# A nanobody against a YgiT-type zinc finger protein

The target was a YgiT-type zinc finger domain-containing protein from Clostridia.

Target sequence: MKNDQSICPVCGGTLEEKLIQLDFRYKGRLIVIEGVPAQVCKDCGEQLISARTSKDIDVLLDSDIKPIKQINVPVLPFRHIAQA

Starting nanobody, numbered sequentially along the chain: QVQLVESGGGLVQAGGSLRLSCAASGRTFSIVSMGWFRQAPGKEREIVGAINLGNGVKYYADSVRGRVTISRDYAQNTVYLQMNSLKPEDTAVYYCAAQVDPSRNMFTDASGVDYWGQGTQVTVSS

Co-folded model of the target and the binder:
Amino acid sequence: MKNDQSICPVCGGTLEEKLIQLDFRYKGRLIVIEGVPAQVCKDCGEQLISARTSKDIDVLLDSDIKPIKQINVPVLPFRHIAQA
Amino acid sequence: QVQLVESGGGLVQAGGSLRLSCAASGRTFSIVSMGWFRQAPGKEREIVGAINLGNGVKYYADSVRGRVTISRDYAQNTVYLQMNSLKPEDTAVYYCAAQVDPSRNMFTDASGVDYWGQGTQVTVSS
């Protein structure tokens, strides 16, 4: 049981192979990488990646590859919110 | 500029459990990922697992997968290693590790580590 890679190490649930989206803060910018291979627990949502996938992300973050798209991200100023 | 202090090591019987803690201080907002390594006598330091503190993604080494869990508290200054079903081969000094280099997602070996803790001994008796 402990060696079955389909079993979530956090909750004991079922891990599914999925392509996920991860965001990174890189050199003062927000970078989003889509299509990252991961195991995701269907029960608790835990996300695990392999060492190879993590190293591939590092290479991608350091590359000159042109982004496939741009997204708009709202930037909000901090302020206290009055309550009724 | 980051200090890491491990605690929670000790002697435990095979099949038992132990929870290690790593408290970070100093410039903690600069930490990108944290994790755990271990070193048995006469062996090289090896990764146990890591977590990216920004996006929450985790990695576990195959040798411990299914037996360990990395977690953090809400303050994000403390990271835990929960170890279950311990075996005598898990006997080692366990080190907390931190990465502050923002050009990497998360370390998966020692080359990505910027700061090390002092280590805490875990001894698993048969």
């Amino acid at each position: 049981m402990k060696n079955d890679q389909s079993i979530c190490p956090v909750c004991g649930g079922t891990l599914e192979e999925k392509l996920i989206q991860l965001d990174f803060r890189y050199k003062g910018r927000l970078i989003v990488i889509e299509g990252v291979p991961a195991q995701v627990c269907k029960d608790c949502g835990e996300q695990l990646i392999s060492a190879r996938t993590s190293k591939d992300i590092d290479v991608l973050l350091d590359s000159d590859i042109k982004p496939i798209k741009q997204i708009n991200v709202p930037v909000l100023p901090f302020r206290h919110i009055a309550q009724a | 500029q980051v200090q890491l202090v491990e605690s929670g090591g000790g002697l435990v019987q095979a099949g038992g459990s132990l929870r290690l803690s790593c408290a970070a201080s100093g410039r903690t907002f600069s930490i990108v990922s944290m994790g755990w390594f271990r070193q048995a006598p006469g062996k090289e330091r090896e990764i146990v697992g890591a977590i990216n503190l920004g996006n929450g993604v985790k990695y576990y080494a195959d040798s411990v997968r299914g037996r360990v869990t990395i977690s953090r508290d809400y303050a994000q200054n403390t990271v835990y290693l929960q170890m279950n079903s311990l075996k005598p081969e898990d006997t080692a000094v366990y080190y907390c590790a931190a990465q502050v280099d923002p050009s990497r997602n998360m370390f998966t070996d020692a080359s990505g580590v910027d700061y090390w803790g002092q280590g805490t001994q875990v001894t698993v008796s048969s």

All structures and binding outcomes here came from computation, and none was measured.

## CDR3 and its surroundings

The first mutant carried S103F in CDR3, where the serine had rested against target Y26. With this substitution, the complex was predicted to be about as stable as before. The phenylalanine kept Y26 and also reached target D62, but an aromatic ring probably had little to gain from a carboxylate. The starting design remained the parent sequence, to be replaced only by a mutant that outperformed it.

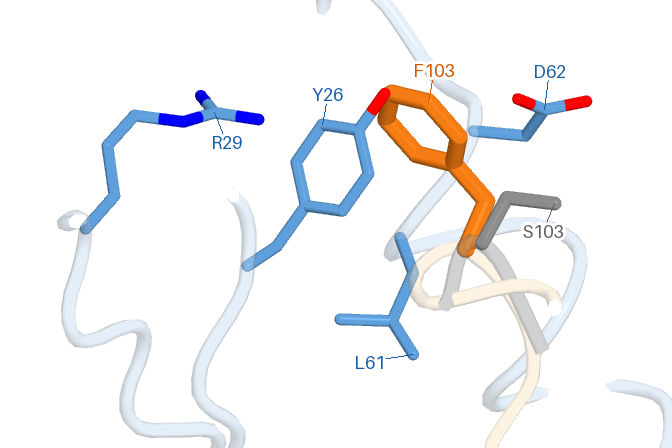
S103F near target Y26, R29, L61 and D62, with the old side chain gray, the new one orange and target residues blue. In every panel, a dashed line is a polar contact in that particular model; the text follows the consensus of the predictions, so the two can differ.

Next came N105K with T108L. Binder N105 had packed against target F24 and I57, hydrogen-bonded to S54 and used its backbone to bond to D58, while binder T108 had touched target A51. The model suggested lower affinity than before. No reliable pose emerged, so although crowding by the larger side chains was plausible, neither could be singled out.

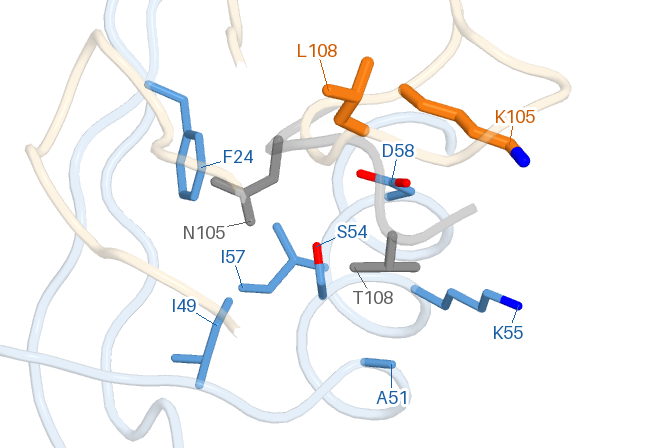
N105K and T108L laid onto the parent's pose, near target F24, A51, S54, I57 and D58.

Another mutant combined N55Y and V57I in CDR2 with S103W. Binder N55 had contacted target L22 and the backbone of D23, V57 had lain against target L22, Q47 and I49, and S103 against Y26. In predicted binding, the parent sequence had the advantage. The tyrosine preserved the old contacts, the isoleucine lost Q47, and the tryptophan spread over target F24, R25, Y26, R29, I31 and L61, bonding to the L61 backbone. Touching more of the target evidently did not guarantee a better fit.

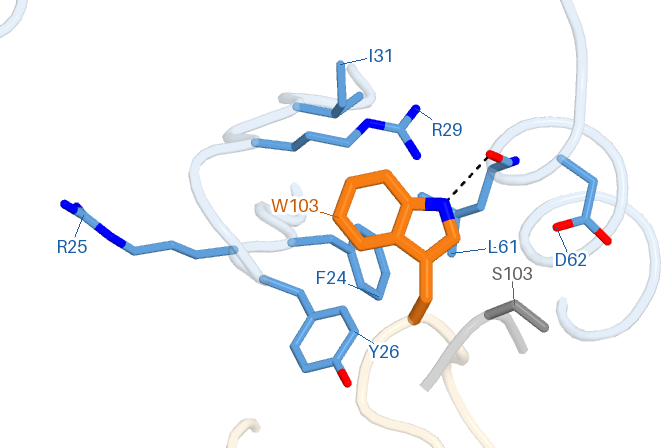
S103W among target F24, R25, Y26, R29, I31 and L61.

N105D changed only the asparagine nestled among target F24, S54, I57 and D58. Predicted affinity fell. The aspartate, nearly identical in shape, retained the contacts but put a negative charge beside target D58, making repulsion the likely cause.

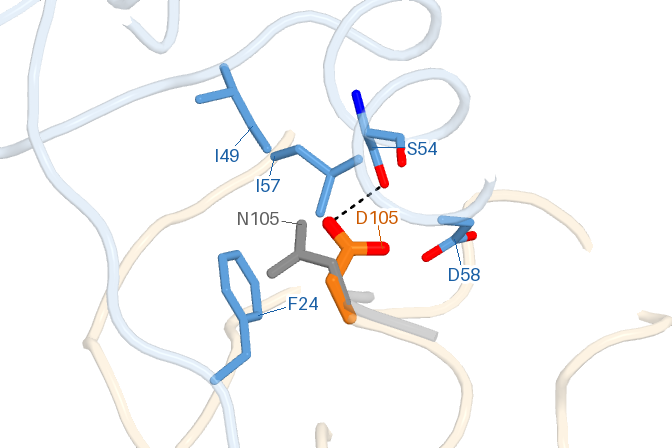
N105D beside target F24, S54, I57 and D58.

## CDR2 along the target's strands, with CDR3 nearby

V57F replaced the binder valine that sat against target L22, Q47 and I49. The resulting complex was predicted to be far less stable, and it had no trustworthy pose. The patch was largely hydrophobic, but a phenyl ring probably needed more room than it offered.

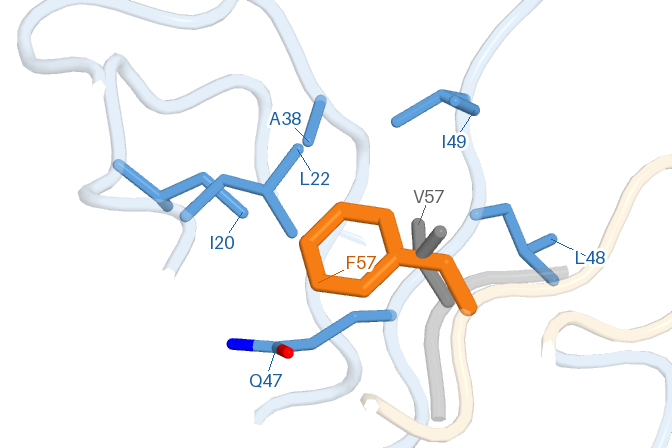
V57F near target I20, L22, Q47, L48 and I49.

N55V, N105F and M106R arrived together. Binder N55 had contacted target L22 and D23, N105 had occupied the site by F24 and D58, and M106 had packed against target I49 while its backbone bonded to S54. The model put affinity far below the parent's and could not place the binder confidently. Losing both asparagines' side-chain hydrogen bonds could have hurt, as could bringing a charge up to I49.

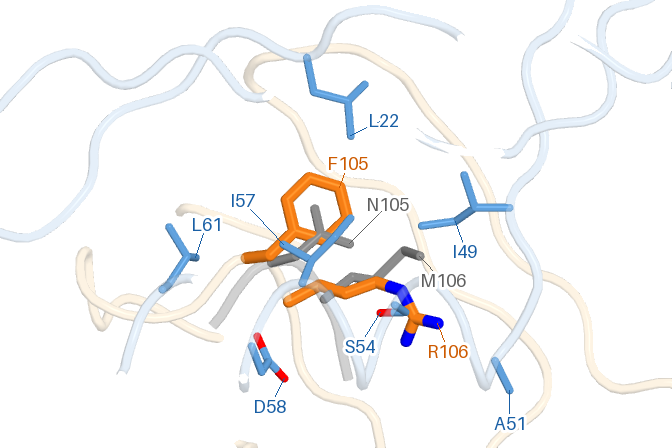
N105F and M106R near target I49, S54, I57 and D58.

K58M altered a CDR2 lysine that had formed a salt bridge with target E46 and backbone-to-backbone hydrogen bonds with Q47 and I49. The predicted binding comparison went to the mutant, which became the parent sequence. Methionine preserved the backbone pairing, still touched E46 and added target V10. That nonpolar contact was apparently worth more than the salt bridge, perhaps because water competes well for charged groups at a protein surface.

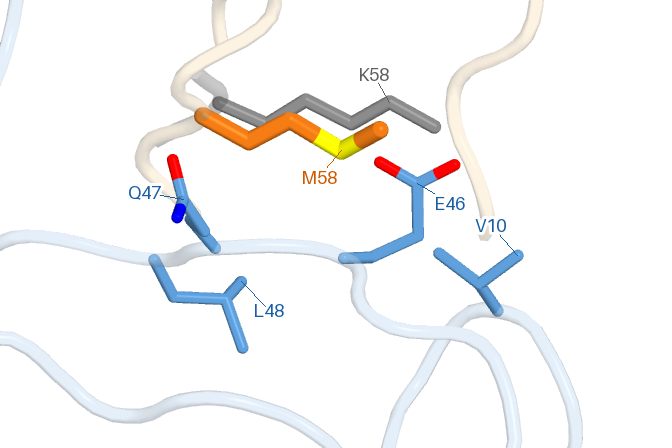
K58M beside target V10, E46, Q47 and L48.

The following mutant carried N52I, M58Y and N105W. Binder N52 had only grazed target F24, M58 had lain against V10 and E46, and N105 had bonded to S54 and D58. Computed affinity dropped sharply, and no convincing pose was found. Tryptophan may have been too large for position 105, although the other substitutions could have contributed.

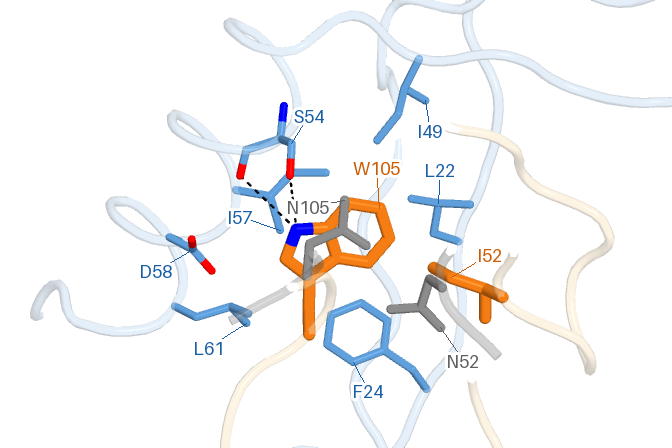
N105W and N52I near target L22, F24, S54, I57 and D58.

## The helix face and the neighboring strands

S103R and T108V changed the CDR3 residues that had touched target Y26 and A51, respectively. With both in place, the complex was predicted to be more stable, and both entered the parent sequence. The arginine kept Y26 and formed a salt bridge with target D62, and binder P102 also settled against Y26. The valine, shaped like threonine but with a methyl for the hydroxyl, touched target K55 as well as A51. Either the charge pairing or the nonpolar packing could have helped.

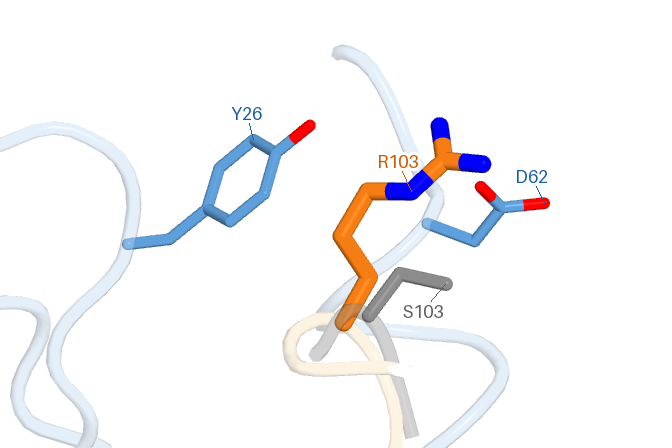
S103R with target Y26 and D62.

V57I, M58K and N105S were then combined. Binder V57 had packed against target L22, Q47 and I49, M58 against V10, E46 and by now L48, and N105 against F24 and I57. The model suggested weaker binding than the parent's. The isoleucine added target L48, while the lysine regained the E46 salt bridge but gave up V10 and L48. The serine bonded to target D58 and kept F24, but lost S54 and I57. Undoing K58M was a reasonable suspect, given its earlier effect alone.

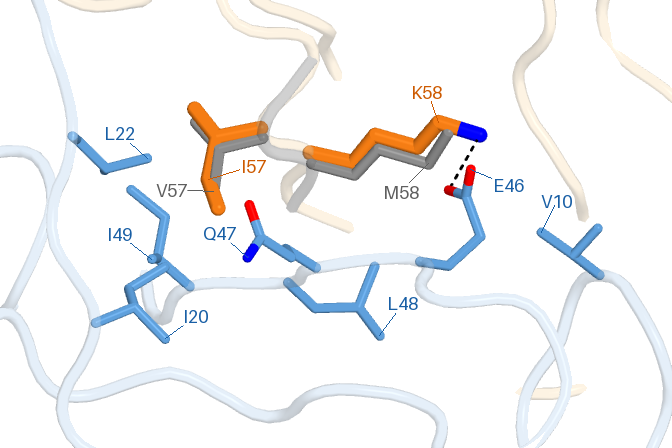
M58K and V57I near target V10, L22, E46, Q47, L48 and I49.

N105K returned, this time with V108T. The asparagine had hydrogen-bonded to target S54, and the valine had touched target A51 and K55. Predicted binding favored the parent sequence by a wide margin. The lysine stretched across target F24, Y26, I57 and L61 to the backbone of R25, abandoning S54. The threonine lost target K55, and binder M106 came away from I49, suggesting that the loop had been displaced.

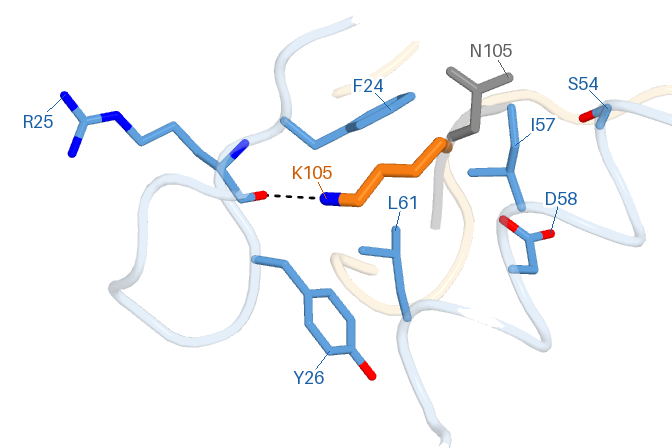
N105K among target F24, R25, Y26, S54, I57, D58 and L61.

R103S was paired with M106L. The arginine had contacted target Y26 and D62, and the methionine had contacted target I49 and S54. Predicted affinity stayed about where it was, so the parent sequence was retained. Leucine reproduced the methionine's contacts and serine still touched Y26, but the salt bridge and the contact from binder P102 disappeared. Unless leucine masked a loss, the arginine mattered little, hinting that T108V had supplied the earlier gain.

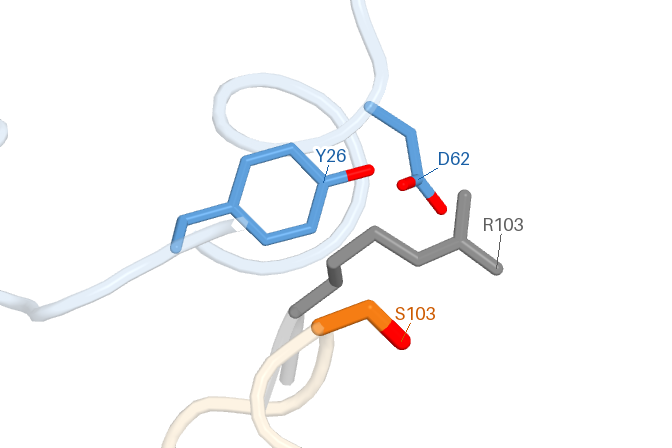
R103S with target Y26 and D62.

## The area around target I49 and the CDR3 backbone

Y59R replaced the CDR2 tyrosine that covered target S50 and A51. The complex was predicted to be much less stable, with no dependable pose. A flexible, charged side chain was probably a poor substitute for a flat ring over these small residues.

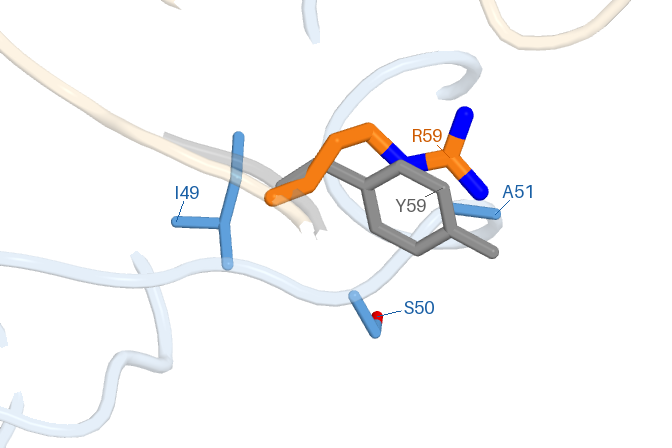
Y59R laid onto the parent's pose, near target I49, S50 and A51.

N105S, M106L and F107P changed consecutive CDR3 residues. N105 had contacted target F24, S54, I57 and D58, M106 had contacted I49 and S54, and F107 had made no consistent contact. The model suggested higher affinity, and all three substitutions joined the parent sequence.

The serine left target F24 but kept I57, and it bonded to D58 and to both the side chain and backbone of S54. The leucine packed against S54 as well as I49. Elsewhere, binder V57 gained target L48, binder D62 bonded to target Q5, and binder D101 bonded to the backbone of target K27, while binder R103 left Y26. The proline had no steady target contact, but it may have stiffened the loop in a useful shape. No mutant tested any of the three alone, so credit belonged to the set.

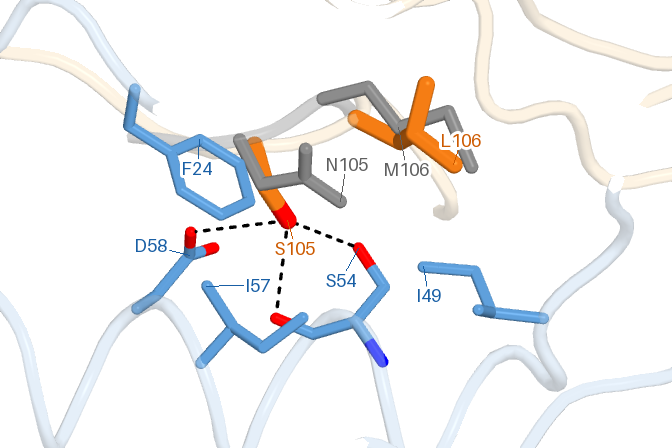
N105S and M106L near target F24, I49, S54, I57 and D58.

D101L replaced the CDR3 aspartate that had bonded to the backbone of target K27. In predicted binding, the parent sequence came out far ahead, and the mutant could not be placed with confidence. Leucine could not accept that hydrogen bond. Since earlier parents had managed without the bond, the aspartate may also have helped shape the loop.

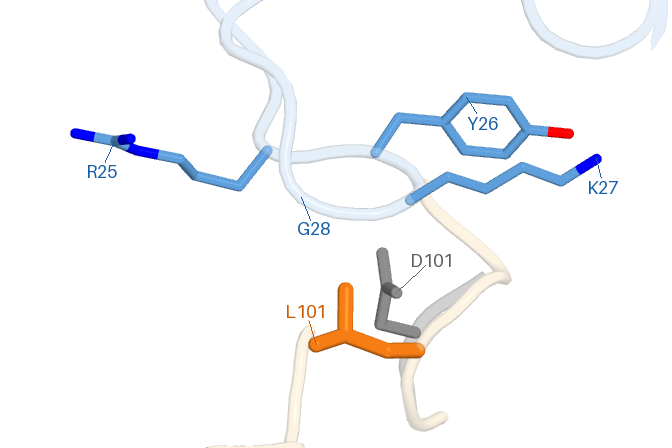
D101L laid onto the parent's pose, near target R25, Y26, K27 and G28.

L106E changed the binder leucine packed against target I49 and S54. Predicted affinity decreased. The glutamate kept the backbone bond to S54 but lost the packing, probably because a carboxylate prefers water to a hydrophobic neighbor. Binder R103 recovered target Y26 and D62, but the links from binder V57 to L48, D62 to Q5 and D101 to K27 were lost.

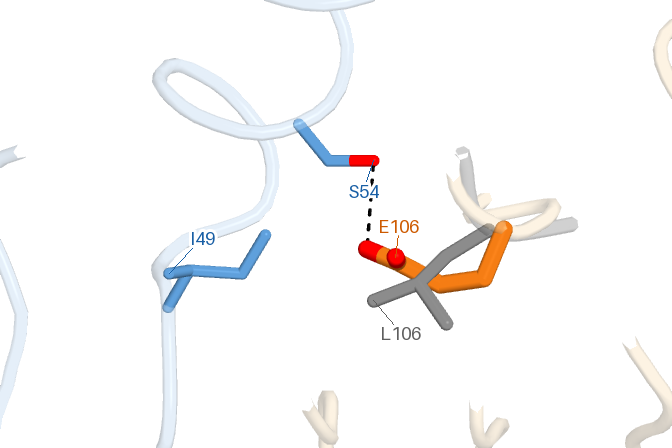
L106E beside target I49 and S54.

Y59R was also combined with L106Y, replacing the tyrosine on target S50 and A51 and the leucine on target I49 and S54. This complex was predicted to be far less stable and lacked a credible pose. Y59R alone had done much the same, so little could be learned about tyrosine at position 106.

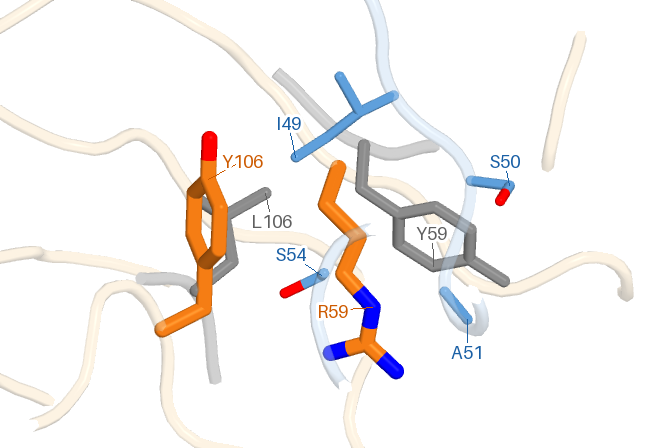
Y59R and L106Y near target I49, S50, A51 and S54.

## The whole interface

The best design carried K58M, S103R, N105S, M106L, F107P and T108V. It was predicted to bind far better than the starting nanobody, although confidence in its interface was only moderate.

Final sequence: QVQLVESGGGLVQAGGSLRLSCAASGRTFSIVSMGWFRQAPGKEREIVGAINLGNGVMYYADSVRGRVTISRDYAQNTVYLQMNSLKPEDTAVYYCAAQVDPRRSLPVDASGVDYWGQGTQVTVSS

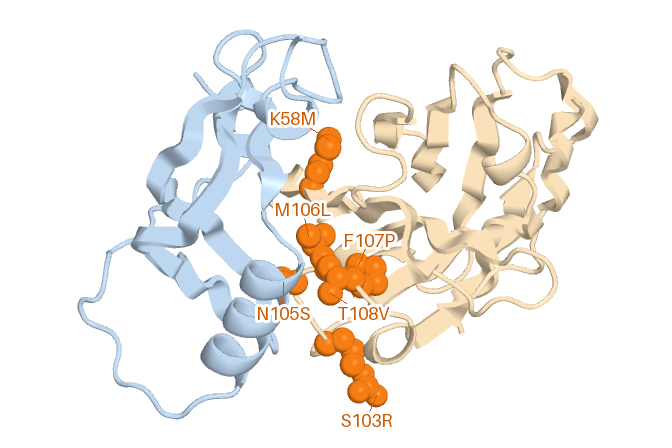
The final complex, with the target pale blue, the binder pale orange and side chains that differ from the start as orange spheres.

Along the target's strands, the predictions favored a CDR2 that paired its backbone with target Q47 and I49 and offered well-fitted, uncharged side chains. That meant a compact valine at binder position 57 against target L22, methionine at 58 against V10 and L48, and tyrosine at 59 over S50 and A51. Binder N55 bonded to the target's D23 backbone, and framework residues Y60, D62, R65 and T69 extended the interface toward target Q5, P9 and V10, though the framework was never varied.

At the helix, the predictions favored a small, neutral hydrogen-bonding residue at binder position 105 for target S54 and D58, leucine or methionine at 106 for I49, and probably valine at 108 for A51 and K55. Binder D101 was best kept, and proline at 107 belonged to a favored combination. Binder R104 against target D58 and binder D109's salt bridge with target K55 went untested, while position 103 tolerated varied side chains.

The predictions argued against a bulky ring at binder position 57, arginine at 59, leucine at 101, and negative charge at 105 or 106. Large residues at 105 also fared poorly, though always alongside other substitutions. Overall, snug packing and well-placed hydrogen bonds were favored over extra bulk or additional salt bridges.